Point mutations in an antibody Fv modelled against a TYRO3-like receptor

The target was the tyrosine-protein kinase receptor TYRO3-like from Clupeocephala, or possibly one domain of it, with the sequence: MEVSLCILLFLLHFNEGIHGVRFTKNPSNQTVTQGNMVRLGCAFEGLSEPEIIWMKDGEKLFSTDQMYITLDPHHWETFHSVKSVQQQDAGKYWCEVEYHGTIISSEPAWITVEGMSLKPKVH

The starting Fv, numbered sequentially along each chain, was: VH: EVQLVQSGAEVKKPGASVKVSCKASGYTFTDYNMHWVRQAPGQGLEWMGRIYPGNGDTNYAQKFQGRVTMTRDTSISTAYMELSRLRSDDTAVYYCARSPLKYWGQGTLVTVSS VL: QSVLTQPPSVSEAPRQRVTISCSGSSSLIGDGDVHWYQQLPGKAPKLLIYYDKRRAAGVSDRFSGSKSGTSASLAISGLQSEDEADYYCAAKDANLDVYVFGGGTKLTVL

Folding the sequences together gives this model.
Amino acid sequence: MEVSLCILLFLLHFNEGIHGVRFTKNPSNQTVTQGNMVRLGCAFEGLSEPEIIWMKDGEKLFSTDQMYITLDPHHWETFHSVKSVQQQDAGKYWCEVEYHGTIISSEPAWITVEGMSLKPKVH
Amino acid sequence: EVQLVQSGAEVKKPGASVKVSCKASGYTFTDYNMHWVRQAPGQGLEWMGRIYPGNGDTNYAQKFQGRVTMTRDTSISTAYMELSRLRSDDTAVYYCARSPLKYWGQGTLVTVSS
Amino acid sequence: QSVLTQPPSVSEAPRQRVTISCSGSSSLIGDGDVHWYQQLPGKAPKLLIYYDKRRAAGVSDRFSGSKSGTSASLAISGLQSEDEADYYCAAKDANLDVYVFGGGTKLTVL
């Protein structure tokens, strides 16, 4: 019974954390022709000024675009843009937020790059 | 559980090549970069490069450009690092490590001696 | 050529606090992310701190990371004999797709 109370309090706190904070927008899969622009987006609710980071293939990305949504200070949207997609930009992308020592992740998305170098030019 | 199991120790002569393997398990091999890091006896860690197994894309440290080749075989979840034109100062333990460089193989000692 | 510089060694008495510095370029430390590793003799490196100050799972809160400008620091409080090890900083260059390790710092607990 003592263990049950501790477990219940933990589960209630864990539940509220999950329902109180979450990704509301996940990136979507994209197939992009080499040289074109691609833009991925995430949105997170439940924190003021969350540290949302973009991940690619298990590593943190640098130099992402950011957009701050001030009309709802607990709902933030961020983007990752690649202005001219190359083959090395293909891969698995997602967002992460650290909350009370736990990593909350968005759904992942894959960028697939179709290269113009793989197809002859129209004559 | 993530595991990286590397091939056994090797002894090579100067001028030869060595190819070290790293078999991955416990995760989707094609989703995460694989890094190679070496450590000469009594020396520090030295990053050599990485491969993305999903498409084979690589990036090498400048020092090893032209001598290192990183490949993978996705059918057996195995990454490879090949270092050519070996010299005595290439004697080191070679590690594979999965991004974000938290999971490391046990290391492979490569000894280059005449 | 990208370089992270650490002192070759530091020492401090048990139960005291020590800091290990790591300096580098703006693209490695200023704009990049710094990671810290512990390496016990004969073992593979163990991740302690990632993204400047996040503690890896299972790592004691005696370990903390910080960054200011182009200098990063690993702090270890309440020193214990099992903290004797080599410590490495590492960074991924913000502009290049490369990693760099510092030269390592040998910690002695006297």

All structures and binding outcomes described here were computed rather than measured.

The first variant, with glycine in place of heavy-chain Ser99, looked like a large loss of binding in silico. This CDR-H3 serine had hydrogen-bonded to the backbone of target Asp57 and rested against Gly58 and Glu59 in the same loop. With glycine, no reliable binding pose was found. Removing the hydroxyl and making the backbone more flexible may both have loosened the hold on that loop.

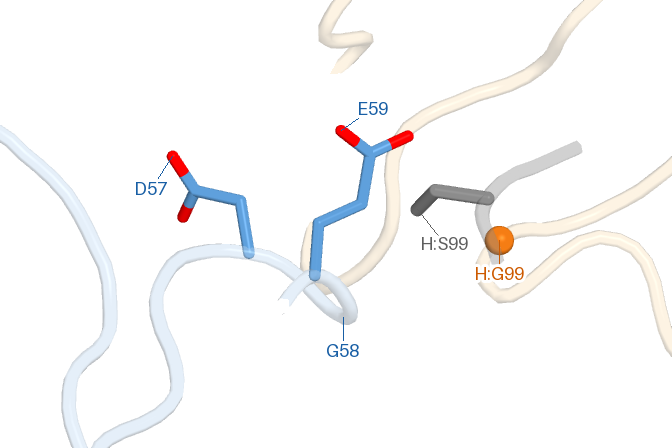
Glycine in place of heavy-chain Ser99 beside target Asp57, Gly58 and Glu59, with the old side chain gray, the new one orange and the target's residues blue. Throughout, dashed lines are the polar contacts of just the one model drawn; the description keeps to bonds found in a majority of the models.

When leucine was put in place of light-chain Ala94, predicted binding fell sharply. The alanine, in CDR-L3, had only grazed target Phe62, and the variant could not be placed on the target with confidence. Although leucine often pairs well with an aromatic ring, this position may have lacked room for a branched side chain.

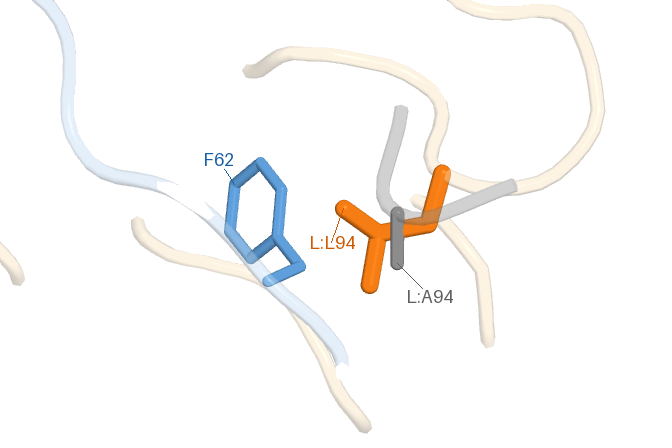
Leucine in place of light-chain Ala94, overlaid on the parent pose near target Phe62.

With tryptophan in place of heavy-chain Tyr52, the complex was predicted to form far less readily. The CDR-H2 tyrosine had hydrogen-bonded to target Asp57 and lain against both that residue and Gly91. The variant gave no dependable pose, perhaps because the wider indole ring could not fit the same surface and had no hydroxyl to offer.

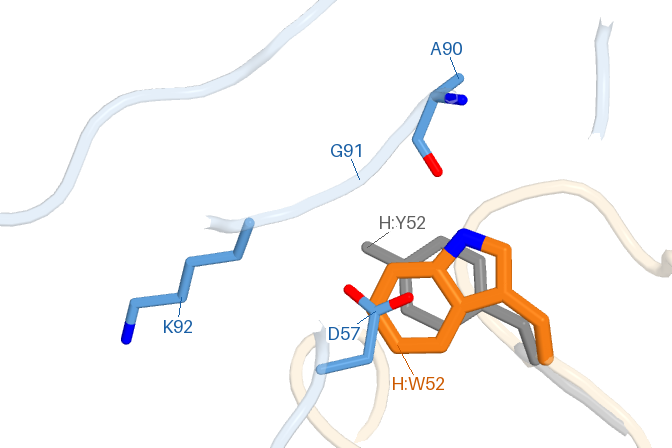
Tryptophan in place of heavy-chain Tyr52, overlaid on the parent pose near target Asp57, Gly91 and Lys92.

The predicted affinity conferred by tryptophan in place of light-chain Tyr99 exceeded that of the parent sequence. Both rings lay against target Glu59 from CDR-L3, so no new partner accounted for the gain. The larger ring may have covered the glutamate more fully or supported the neighbouring binder loops. This variant became the parent sequence.

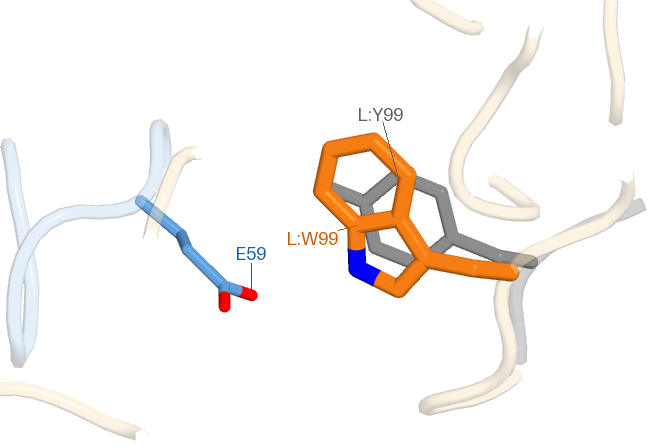
Tryptophan in place of light-chain Tyr99 beside target Glu59.

Aspartate in place of heavy-chain Asn55 looked much poorer for binding when modelled. The asparagine, in CDR-H2, had made only marginal contact with target Ala90, yet the variant yielded no credible pose. Since the side chains are similar in size, the likelier cause was the added negative charge, which would be poorly suited to backbone carbonyls and would lie close to the binder's own heavy-chain Asp57.

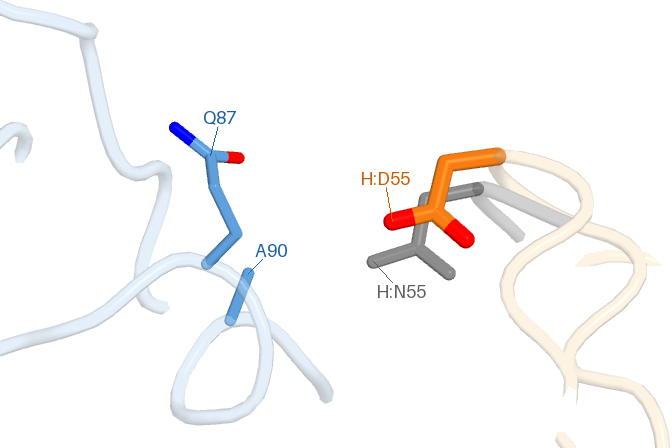
Aspartate in place of heavy-chain Asn55, overlaid on the parent pose near target Gln87 and Ala90.

When serine was introduced in place of light-chain Asp33, computed binding went up. The CDR-L1 aspartate had formed a salt bridge with target Lys60 and pressed against both Lys60 and Phe62, whereas serine kept only the Phe62 contact. The lost interactions did not explain the improvement. One possibility is that the salt bridge had not repaid the cost of stripping water from a carboxylate beside an aromatic ring. Serine was carried forward alongside light-chain Trp99.

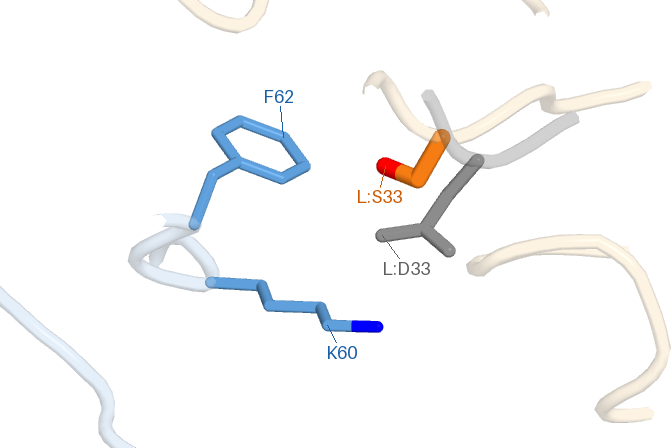
Serine in place of light-chain Asp33 beside target Lys60 and Phe62.

With histidine in place of heavy-chain Asn55, the complex was expected to form about as readily as before. Where asparagine had just brushed target Ala90, histidine sat against it and hydrogen-bonded to its backbone. The added bond brought no clear benefit, and the parent sequence kept asparagine. Together with the aspartate variant, this suggested that the position tolerated a larger polar group more easily than a negative charge.

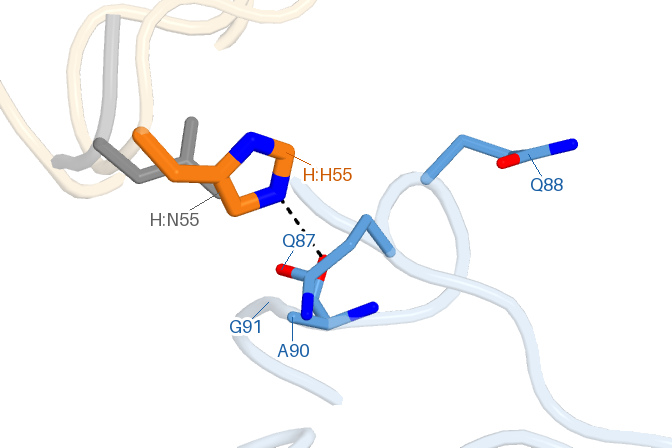
Histidine in place of heavy-chain Asn55 near target Gln87, Gln88, Ala90 and Gly91.

The modelled affinity with glutamate in place of light-chain Tyr51 trailed far behind that of the parent sequence. This CDR-L2 tyrosine had lain across target Ile53, Met55 and Lys60 and hydrogen-bonded to the Lys60 backbone. No convincing pose emerged with glutamate. Although it might in principle have paired with the lysine, it probably could not replace an aromatic ring on the largely nonpolar surface of isoleucine and methionine.

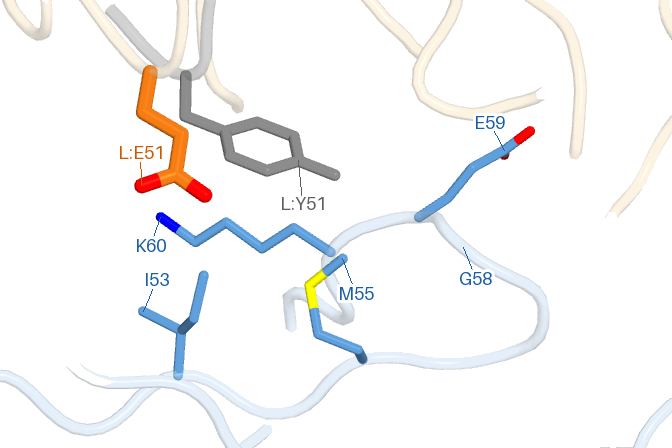
Glutamate in place of light-chain Tyr51, overlaid on the parent pose near target Ile53, Met55 and Lys60.

Glycine in place of heavy-chain Ser99, now in the parent sequence carrying light-chain Ser33 and Trp99, looked in silico like a loss of binding. This time a pose was obtained, in which the hydrogen bond to the target Asp57 backbone was gone and only faint contact with Gly58 and Glu59 remained. The penalty was smaller than before, possibly because the light-chain mutations helped hold the complex together, but serine was preferred in both backgrounds and was retained.

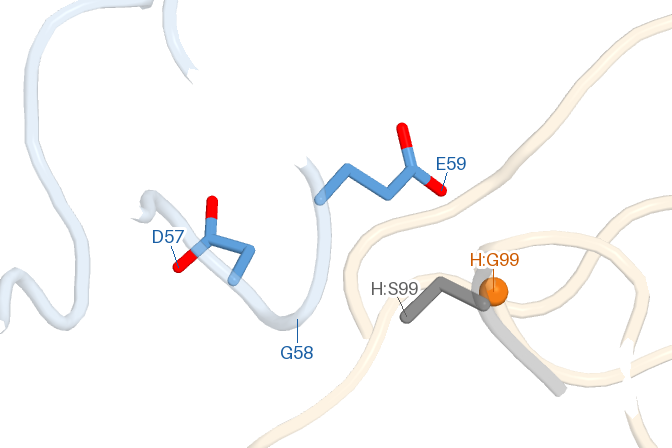
Glycine in place of heavy-chain Ser99 near target Asp57, Gly58 and Glu59.

When asparagine was put in place of heavy-chain Asp57, predicted binding rose. In the parent sequence this CDR-H2 aspartate had scarcely reached target Gln88, whereas asparagine hydrogen-bonded to the backbone of target Gln87. An amide can donate a hydrogen bond to a backbone carbonyl, which a charged carboxylate cannot, so the mutation plausibly supplied a suitable partner with little change in size. This variant became the new parent sequence.

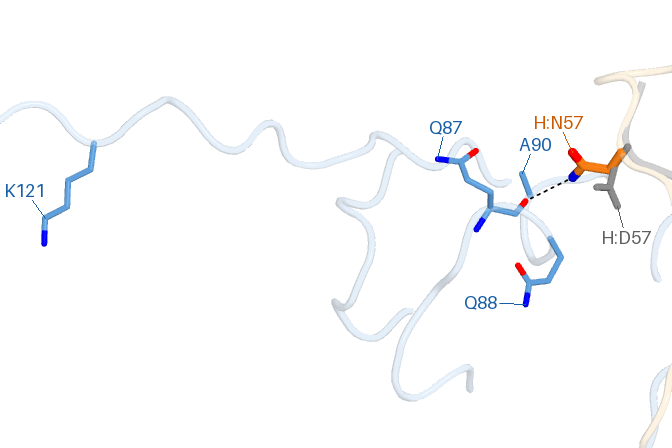
Asparagine in place of heavy-chain Asp57 near target Gln87, Gln88 and Ala90.

With tyrosine in place of heavy-chain Pro100, the modelled complex formed much less readily. Proline and tyrosine alike made only slight contact with target Gly58 and Glu59, and the differences lay elsewhere. Heavy-chain Thr58 gained a backbone hydrogen bond to target Gln88, but light-chain Tyr51 lost its contact with target Ile53, and light-chain Arg54 no longer lay against target Glu98. The proline may therefore have mattered by shaping CDR-H3, with the bulky replacement shifting how the Fv sat on the target.

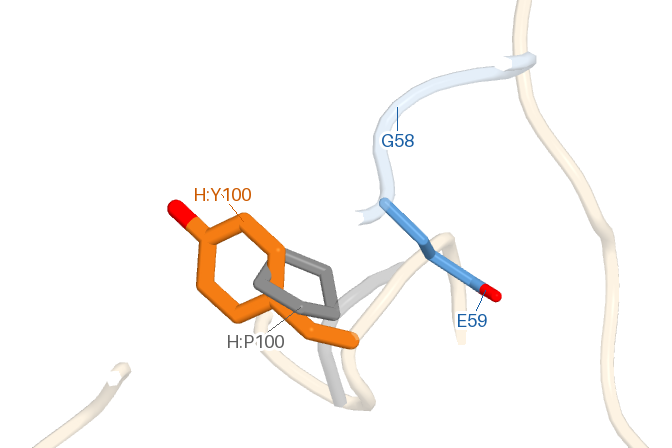
Tyrosine in place of heavy-chain Pro100 near target Gly58 and Glu59.

The computed affinity conferred by leucine in place of heavy-chain Tyr32 roughly equalled that of the parent sequence. The CDR-H1 tyrosine had rested on target Gly58, while leucine lightly touched Asp57, Gly58 and Trp94 of the target. Heavy-chain Ser99 also exchanged its hydrogen bond to the target Asp57 backbone for one to target Glu59. The aromatic ring thus appeared dispensable, perhaps because that exchange preserved the grip on the loop, but the mutation was not carried forward.

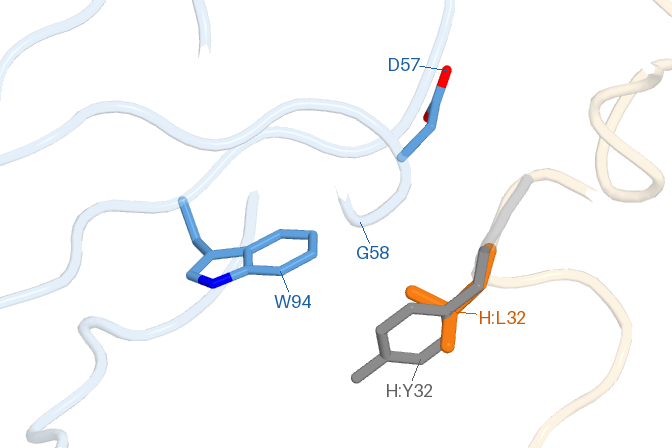
Leucine in place of heavy-chain Tyr32 near target Asp57, Gly58 and Trp94.

Arginine in place of heavy-chain Asn57 appeared in the model to weaken binding. It kept the hydrogen bond to the backbone of target Gln87 and added close contact with that residue, so the contacts did not explain the decline. A long, charged side chain may have cost more to order and desolvate than it returned. Of aspartate, asparagine and arginine, the compact neutral amide fared best, and it was kept.

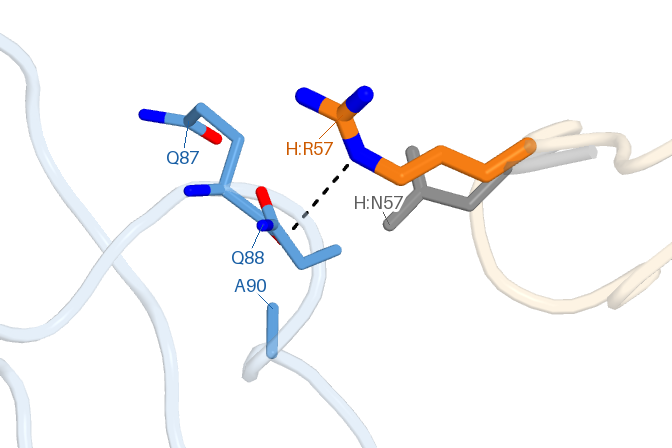
Arginine in place of heavy-chain Asn57 near target Gln87, Gln88 and Ala90.

When tryptophan was introduced in place of light-chain Arg54, expected binding dropped steeply. The CDR-L2 arginine had formed salt bridges with target Glu96 and Glu98 and lain against Glu98 and Ile103. The variant had no trustworthy pose. Tryptophan offered nonpolar surface but no positive charge, which suggested that complementing this acidic strand was the arginine's main contribution.

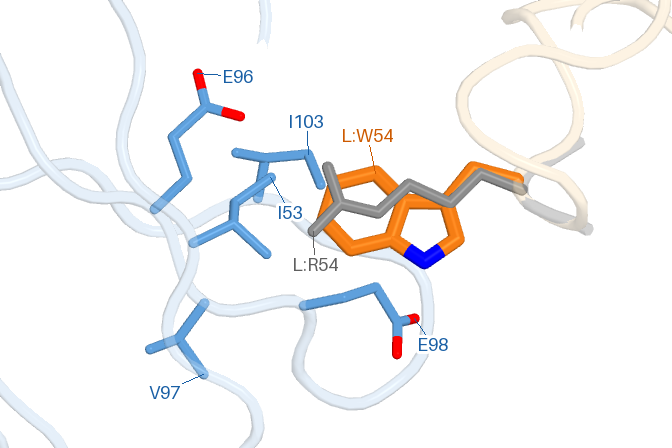
Tryptophan in place of light-chain Arg54, overlaid on the parent pose near target Glu96, Glu98 and Ile103.

The best design overall combined tryptophan in place of light-chain Tyr99, serine in place of light-chain Asp33 and asparagine in place of heavy-chain Asp57. It was predicted to bind far better than the starting Fv, with a confidently modelled interface, and its sequence was: VH: EVQLVQSGAEVKKPGASVKVSCKASGYTFTDYNMHWVRQAPGQGLEWMGRIYPGNGNTNYAQKFQGRVTMTRDTSISTAYMELSRLRSDDTAVYYCARSPLKYWGQGTLVTVSS VL: QSVLTQPPSVSEAPRQRVTISCSGSSSLIGDGSVHWYQQLPGKAPKLLIYYDKRRAAGVSDRFSGSKSGTSASLAISGLQSEDEADYYCAAKDANLDVWVFGGGTKLTVL

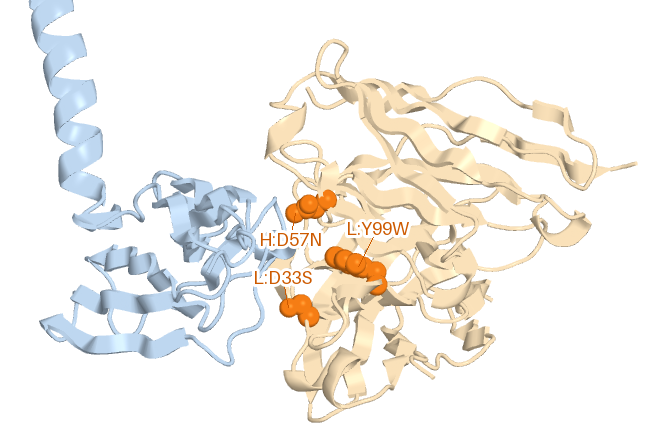
The final complex, with the target pale blue, the binder pale orange and the side chains that differ from the start shown as orange spheres.

Taken together, the predictions favored a binder that closely surrounded the target loop from Asp57 to Lys60. This meant a small hydrogen-bonding serine at heavy-chain position 99, proline beside it, tyrosine at heavy-chain position 52, and tryptophan against target Glu59 at light-chain position 99. Heavy-chain Asn33 and His35 and light-chain Lys92 also gave Glu59 polar or positive partners, and heavy-chain Asp31 paired with target Lys92, although none of these was varied. Beyond the loop, the models favored aromatic light-chain Tyr51 over target Ile53 and Met55, positive light-chain Arg54 facing target Glu96 and Glu98, a neutral amide at heavy-chain position 57 for the target Gln87 backbone, and small uncharged residues at light-chain positions 33 and 94 beside target Phe62.

The predictions disfavored negative charge at heavy-chain positions 55 and 57 and light-chain positions 33 and 51, even where a target lysine lay close by. They also disfavored glycine at heavy-chain position 99, arginine at heavy-chain position 57, loss of light-chain Arg54, and bulkier replacements for heavy-chain Tyr52, heavy-chain Pro100 or light-chain Ala94. Leucine at heavy-chain position 32 and histidine at heavy-chain position 55 were tolerated without predicted benefit.